Reading a Protease Surface Through One Nanobody, Mutation by Mutation

Let me begin with an arginine. Of the target residues at this site, Arg51 alone carries a positive charge. It sits on a helix with Gln48, Ile49 and Gln52, while acidic Asp99 lies in a nearby loop and another loop offers Leu29, Gly30 and Pro31. The target is a retroviral-like aspartic protease family protein from Caldilineaceae, and the binder is a nanobody. Everything here was computed, not measured: the structures were modelled, and the effect of each mutation was inferred from how favorably a structure prediction model rated the interface. Residues are numbered sequentially along each chain.

Target: MKSAYEHSYYPPAPMVEIWLAPPDRAYVLGPLSALIDTGADGSLLPVQILRQLGVELFDIKRLRSQWGESRAVETYLVDVGIGSQRLPLIEMVSDDASDEVLLGRNILNLLHLTLDGPKQVVEVRE
Starting nanobody: QVQLVESGGGLVQVGGSLRLSCVVSGSVTNLYIMGWYRQAPGKRREMVADINLGGITNYAGSVKGRFTISRDNAKKTSYLQMNNVKPEDTGVYYCRLWATKPYWGQGTQVTVSS

In the starting model, the binder's Trp98, in CDR3, lay against the target's Leu32, Pro46, Ile49, Asp99 and Val101. The binder's Asp50, in CDR2, formed a salt bridge with the target's Arg51. The mutations were tried one trial after another, each on the best design so far.

Trial 1 was p.Asn30Pro, in CDR1. The binder's Asn30 had only grazed the target's Gly30 and Pro31. The mutant was a much poorer predicted binder, so the starting design stayed in place. The model found no placement it trusted for Pro30. Proline stiffens the backbone, which may have disturbed the loop, though so slight a contact doesn't explain the size of the drop.

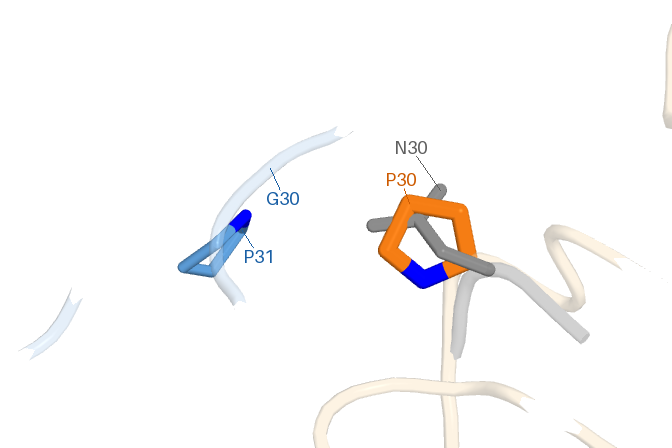
Close-up of p.Asn30Pro, with the old side chain in gray, the new one in orange and the target's Gly30 and Pro31 in blue. Throughout, dashed lines are the polar contacts of just the one model drawn; only those that persist from model to model count as bonds in the text.

Trial 2 moved along CDR1 to p.Ile33Tyr. The binder's Ile33 had rested against the target's Gln52. By the model, the tyrosine version was much less likely to bind, and the starting design was kept. No reliable pose emerged. Tyrosine is bulkier than isoleucine, and the space beside the helix may not have accommodated it.

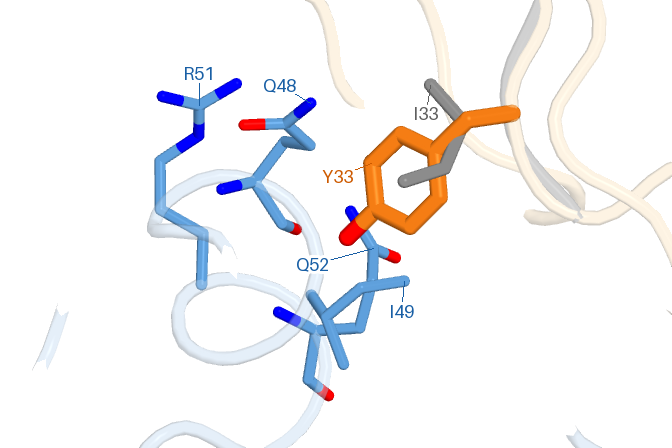
Close-up of p.Ile33Tyr, the variant laid onto the earlier design's pose, with the target's Gln48, Ile49, Arg51 and Gln52.

In trial 3 the mutation was p.Asp50Thr, which replaced the CDR2 residue in the salt bridge with the target's Arg51. What happens when that charge goes? The design became a much poorer predicted binder and was not carried forward. The model could not place the variant with confidence. Threonine is neutral, so the likely reason is the loss of a negative charge facing an arginine.

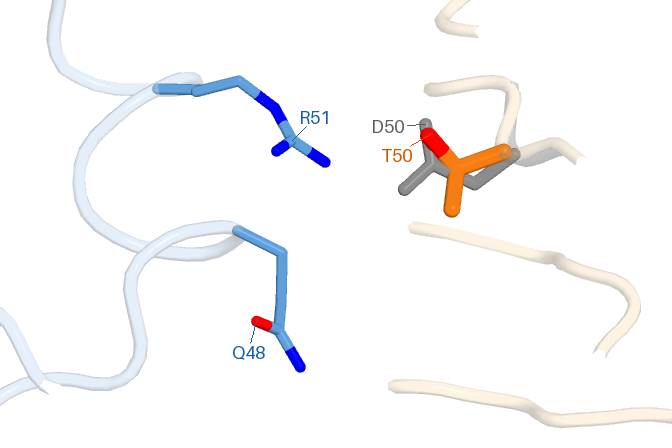
Close-up of p.Asp50Thr, the variant laid onto the earlier design's pose, with the target's Gln48 and Arg51.

Trial 4 was p.Tyr32Ser. The binder's Tyr32, in CDR1, had covered the target's Leu29, Gly30 and Leu32 and hydrogen-bonded to the backbone of Gly30. Despite all that contact, the serine version was a better predicted binder and became the best design so far. Ser32 made only light contact with the target's Val28 and Leu29. Elsewhere, the binder's Ile33 now met Leu29, Met47 met Arg51, and Asp50 hydrogen-bonded to Gln52, while Lys101 lost its salt bridge with the target's Glu6. Perhaps the smaller side chain let the neighboring residues settle closer.

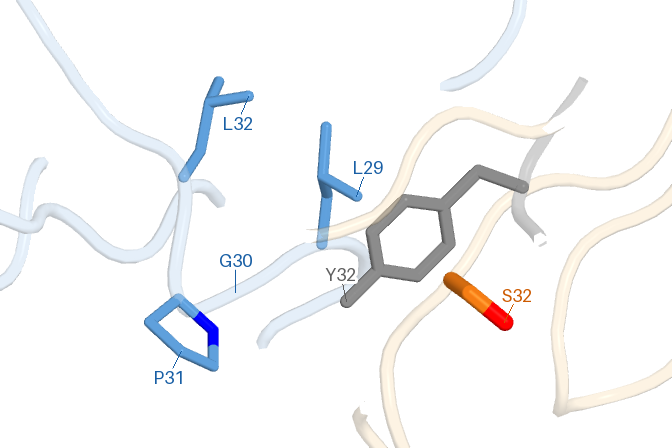
Close-up of p.Tyr32Ser, with the target's Leu29, Gly30, Pro31 and Leu32.

Trial 5 was a pair, p.Asp50Ile+p.Arg96Lys. The binder's Asp50 was now hydrogen-bonded to the target's Gln52, and its Arg96, in CDR3, held a salt bridge with Asp99. Together the two mutations made binding much less likely, by the model, and the Ser32 design remained the best. Neither new residue had a dependable pose. Isoleucine can offer neither charge nor a side-chain hydrogen bond, whereas lysine keeps the positive charge. Even so, the pair cannot tell us how much each change cost.

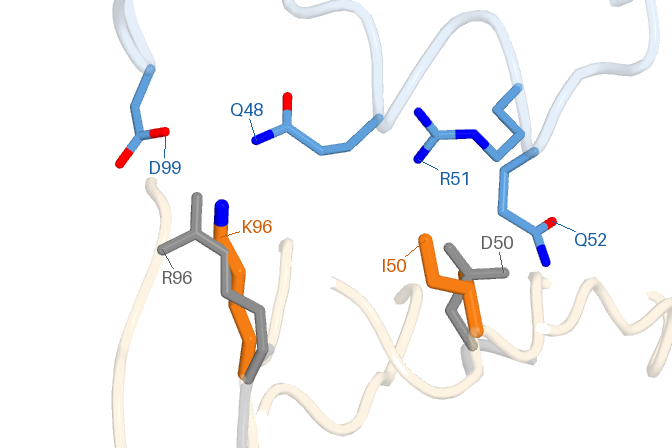
Close-up of p.Asp50Ile+p.Arg96Lys, the variant laid onto the earlier design's pose, with the target's Gln48, Arg51, Gln52 and Asp99.

Trial 6, p.Ser32Tyr+p.Thr100Ser, put the original tyrosine back and also changed CDR3. The binder's Thr100 shared a backbone-to-backbone hydrogen bond with the target's Ser33. The result was a much poorer predicted binder, and it was set aside. The model gave no trustworthy arrangement for either residue. Tyrosine had already done less well than serine at position 32, but the share owed to Ser100 is unknown.

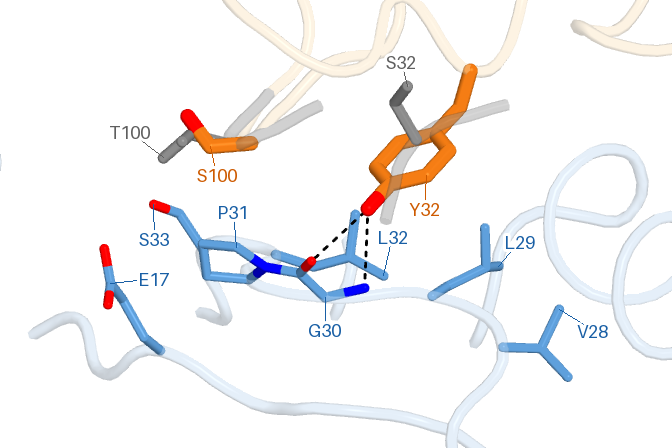
Close-up of p.Ser32Tyr+p.Thr100Ser, with the target's Glu17, Val28, Leu29, Gly30, Pro31, Leu32 and Ser33.

Trial 7 was p.Ser32Gln+p.Asn58Trp. Ser32 still had little contact, and the binder's Asn58, in CDR2, lay against the target's Arg51. This double mutant was more likely to bind, by the model, and replaced the best design so far. Gln32 hydrogen-bonded to the backbone of the target's Gly30 and Pro31, and Trp58 stayed against Arg51. The binder's Tyr37 and Asp50 also gained hydrogen bonds to Gln48. Glutamine's longer polar side chain plausibly helped it reach the loop, but the trial does not separate its effect from tryptophan's.

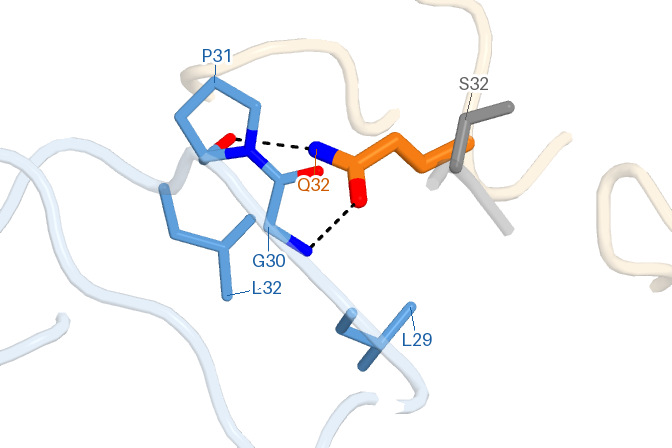
Close-up of p.Ser32Gln, one of the two mutations in this trial, with the target's Leu29, Gly30, Pro31 and Leu32.

Next, in trial 8, came p.Gln32Tyr+p.Thr100Ser. At stake were Gln32's hydrogen bonds to the target's 30–31 backbone and Thr100's backbone pairing with Ser33. The pair gave a much poorer predicted binder, so Gln32 and Thr100 were retained. Once more, no confident placement was found. An aromatic ring at position 32 again coincided with a drop, though Ser100 may have contributed.

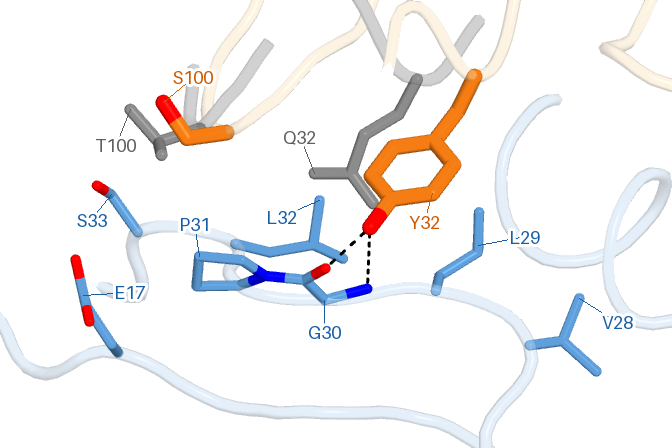
Close-up of p.Gln32Tyr+p.Thr100Ser, with the target's Glu17, Val28, Leu29, Gly30, Pro31, Leu32 and Ser33.

Trial 9 removed two CDR3 side chains at once, with p.Arg96Gly+p.Pro102Gly. The binder's Arg96 had a hydrogen bond to the target's Gln48 and a salt bridge to Asp99, and Pro102 also lay against Asp99. The model rated this version much less likely to bind, and the previous best stood. It offered no firm pose for the new glycines. Glycine has no side chain to replace those contacts and makes a loop more flexible, but the two losses cannot be told apart.

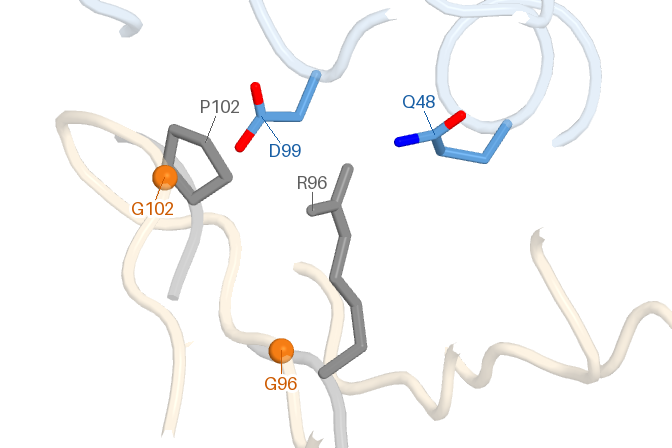
Close-up of p.Arg96Gly+p.Pro102Gly, with the target's Gln48 and Asp99.

Trial 10 tested p.Gln32Phe alone, against the same hydrogen bonds to the target's Gly30 and Pro31. Phenylalanine made a much poorer predicted binder, and Gln32 stayed. Its position could not be modelled with confidence. A phenylalanine side chain cannot form those hydrogen bonds, which is the simplest explanation.

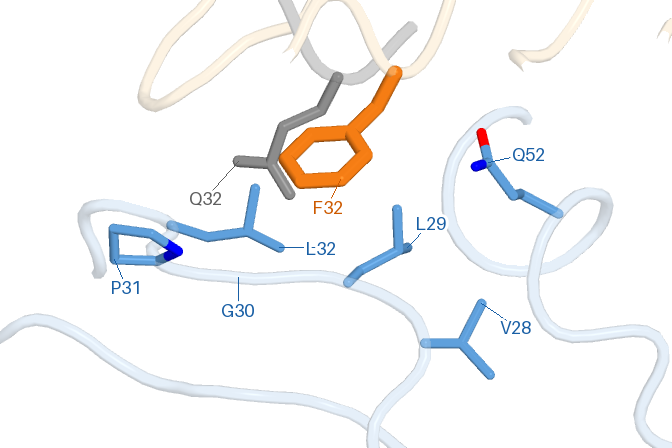
Close-up of p.Gln32Phe, with the target's Val28, Leu29, Gly30, Pro31, Leu32 and Gln52.

In trial 11, p.Asp50Gln kept a polar side chain but dropped the charge. The binder's Asp50 was then hydrogen-bonded to the target's Gln48 and Gln52. Could glutamine stand in? Not by the model: binding became much less likely, and Asp50 was kept. The pose was again uncertain. Polarity alone seems not to be enough here, and the negative charge near Arg51 may matter even when no salt bridge is modelled.

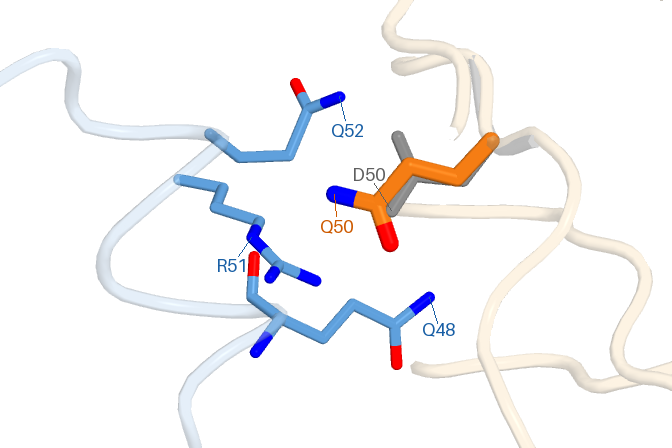
Close-up of p.Asp50Gln, the variant laid onto the earlier design's pose, with the target's Gln48, Arg51 and Gln52.

Trial 12 was p.Asn52Leu, also in CDR2. The binder's Asn52 both touched the target's Gln52 and hydrogen-bonded to it. Leucine gave a much poorer predicted binder, and the best design so far was unchanged. Leu52 still touched Gln52, but without the hydrogen bond. The binder's Asp50 regained its salt bridge with Arg51 while losing its hydrogen bonds to Gln48 and Gln52. A greasy side chain probably suits a glutamine partner less well.

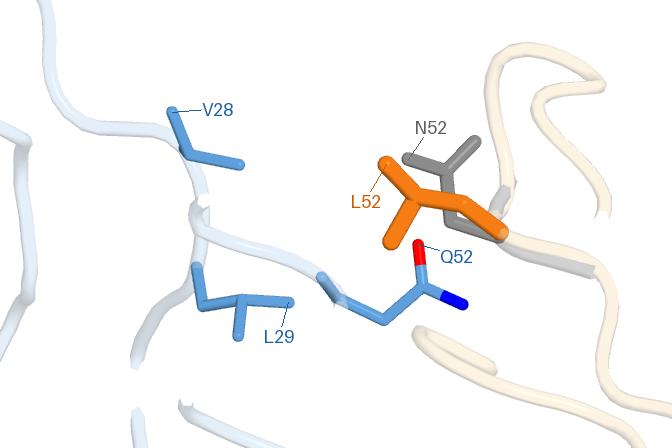
Close-up of p.Asn52Leu, with the target's Val28, Leu29 and Gln52.

Trial 13 returned to position 32 with p.Gln32His, again replacing the glutamine bonded to the target's Gly30 and Pro31 backbone. Histidine is polar, so it might seem a fair substitute. The model judged it a much poorer predicted binder, and Gln32 remained. No placement was convincing. Since histidine can hydrogen-bond, its rigid ring may be what fits badly.

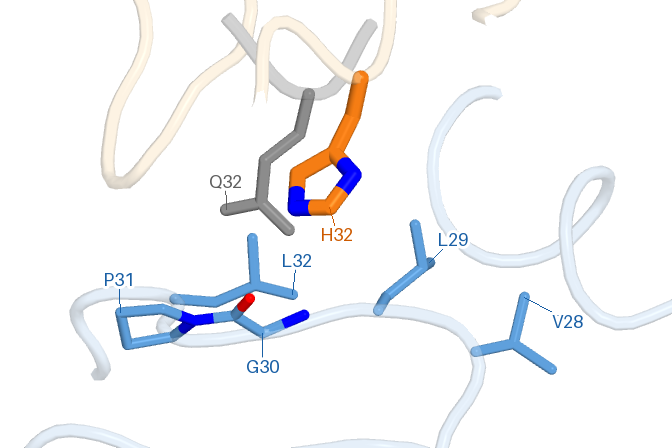
Close-up of p.Gln32His, with the target's Val28, Leu29, Gly30, Pro31 and Leu32.

Trial 14 was p.Ile33Trp. The binder's Ile33 now touched both Leu29 and Gln52 of the target. With tryptophan, binding was much less likely, by the model, and isoleucine was retained. The pose was not reliable. As with tyrosine, the likely problem is size.

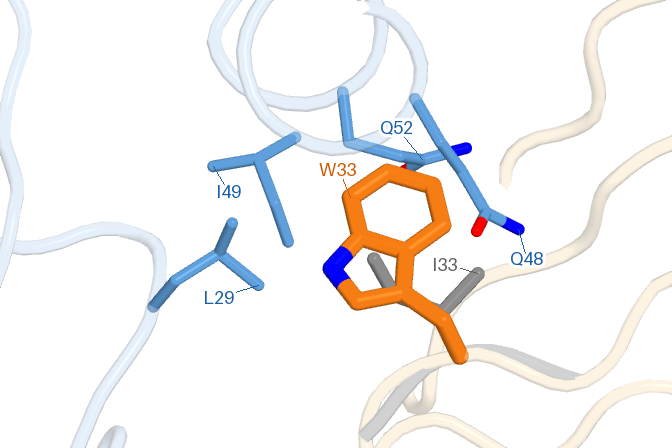
Close-up of p.Ile33Trp, the variant laid onto the earlier design's pose, with the target's Leu29, Gln48, Ile49 and Gln52.

Trial 15 was p.Arg96Asn. The binder's Arg96 held its hydrogen bond to the target's Gln48 and its salt bridge to Asp99, an attractive pairing on paper. The asparagine version was a much better predicted binder, and it became the best design so far. Asn96 kept the hydrogen bond to Gln48 but gave up the salt bridge. The contacts do not explain so large a gain; they show only that the salt bridge was not essential to the prediction.

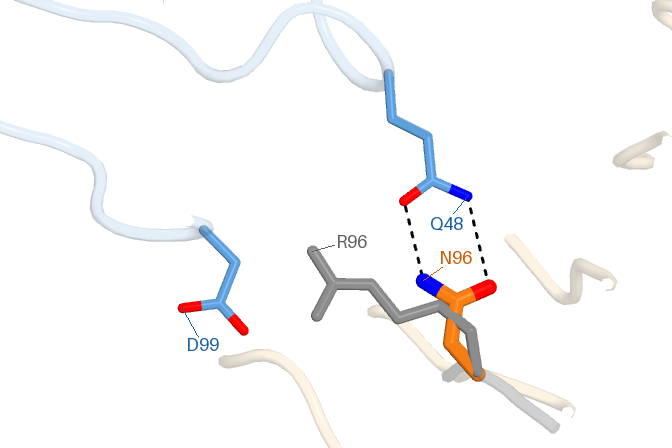
Close-up of p.Arg96Asn, with the target's Gln48 and Asp99.

Trial 16 combined p.Ile33Leu+p.Asn96Gly. The binder's Ile33 sat against the target's Leu29 and Gln52, and Asn96 was hydrogen-bonded to Gln48. The double mutant was a much poorer predicted binder, so the Asn96 design was kept. The whole pose shifted: Leu33 met Gln48, Arg51 and Gln52, Gly96 had no steady contact, and Gln32 lost its hold on the target's Gly30 and Pro31. Glycine cannot supply a side-chain hydrogen bond, but leucine may share the blame.

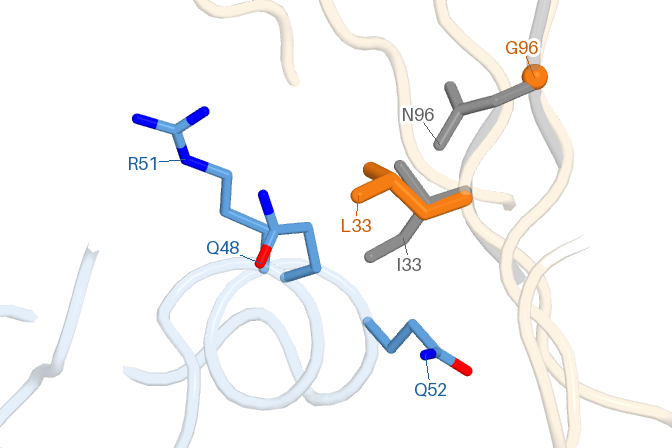
Close-up of p.Ile33Leu+p.Asn96Gly, the old binder laid onto the new pose, with the target's Gln48, Arg51 and Gln52.

That was the last trial, and the design from trial 15 finished as the best overall. It differed from the start by p.Tyr32Gln+p.Asn58Trp+p.Arg96Asn and was, by the model, much more likely to bind than the starting nanobody.

Final nanobody: QVQLVESGGGLVQVGGSLRLSCVVSGSVTNLQIMGWYRQAPGKRREMVADINLGGITWYAGSVKGRFTISRDNAKKTSYLQMNNVKPEDTGVYYCNLWATKPYWGQGTQVTVSS

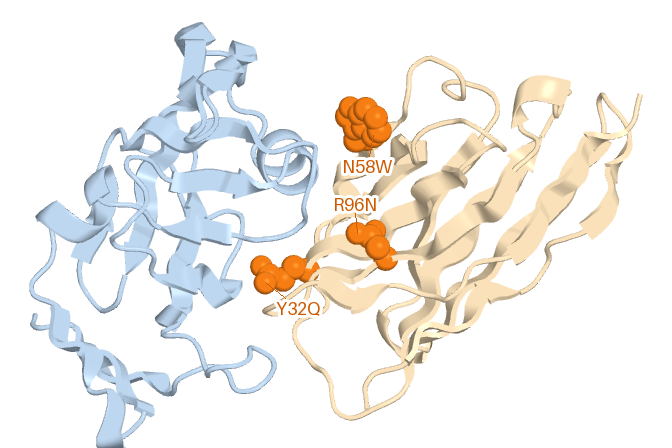
The whole final complex, with the target in pale blue, the binder in pale orange and the side chains that differ from the start as orange spheres.

So what did this target want from a binder, as far as the predictions go? At binder position 32, they favored a flexible polar side chain, glutamine, that could hydrogen-bond to the backbone of the target's Gly30 and Pro31. Aromatic residues did poorly there, whether polar or not. At position 33, they favored isoleucine over the bulkier tyrosine and tryptophan; leucine was tried only alongside another mutation.

Facing the target's helix, position 50 called for aspartate. Neutral threonine and glutamine each fared much worse, which fits a need for negative charge near Arg51. Position 52 favored asparagine, which can hydrogen-bond to the target's Gln52, over leucine. Tryptophan at 58 lay against Arg51 in the final model, but it arrived with Gln32, so its own value is unproven.

In CDR3, asparagine at 96 was strongly favored over arginine, a reminder that a visible salt bridge need not improve a prediction. Lysine and glycine there appeared only in pairs that failed to improve the design. Trp98 filled the most extensive contact, touching the target's Leu32, Pro46, Ile49, Asp99 and Val101, and a large aromatic looks suitable, though no alternative was tried. Keeping Thr100 and Pro102 is the cautious choice, since their replacements were never tested alone. Proline at position 30 is best avoided. Whether any of these nanobodies truly binds remains a question for experiment.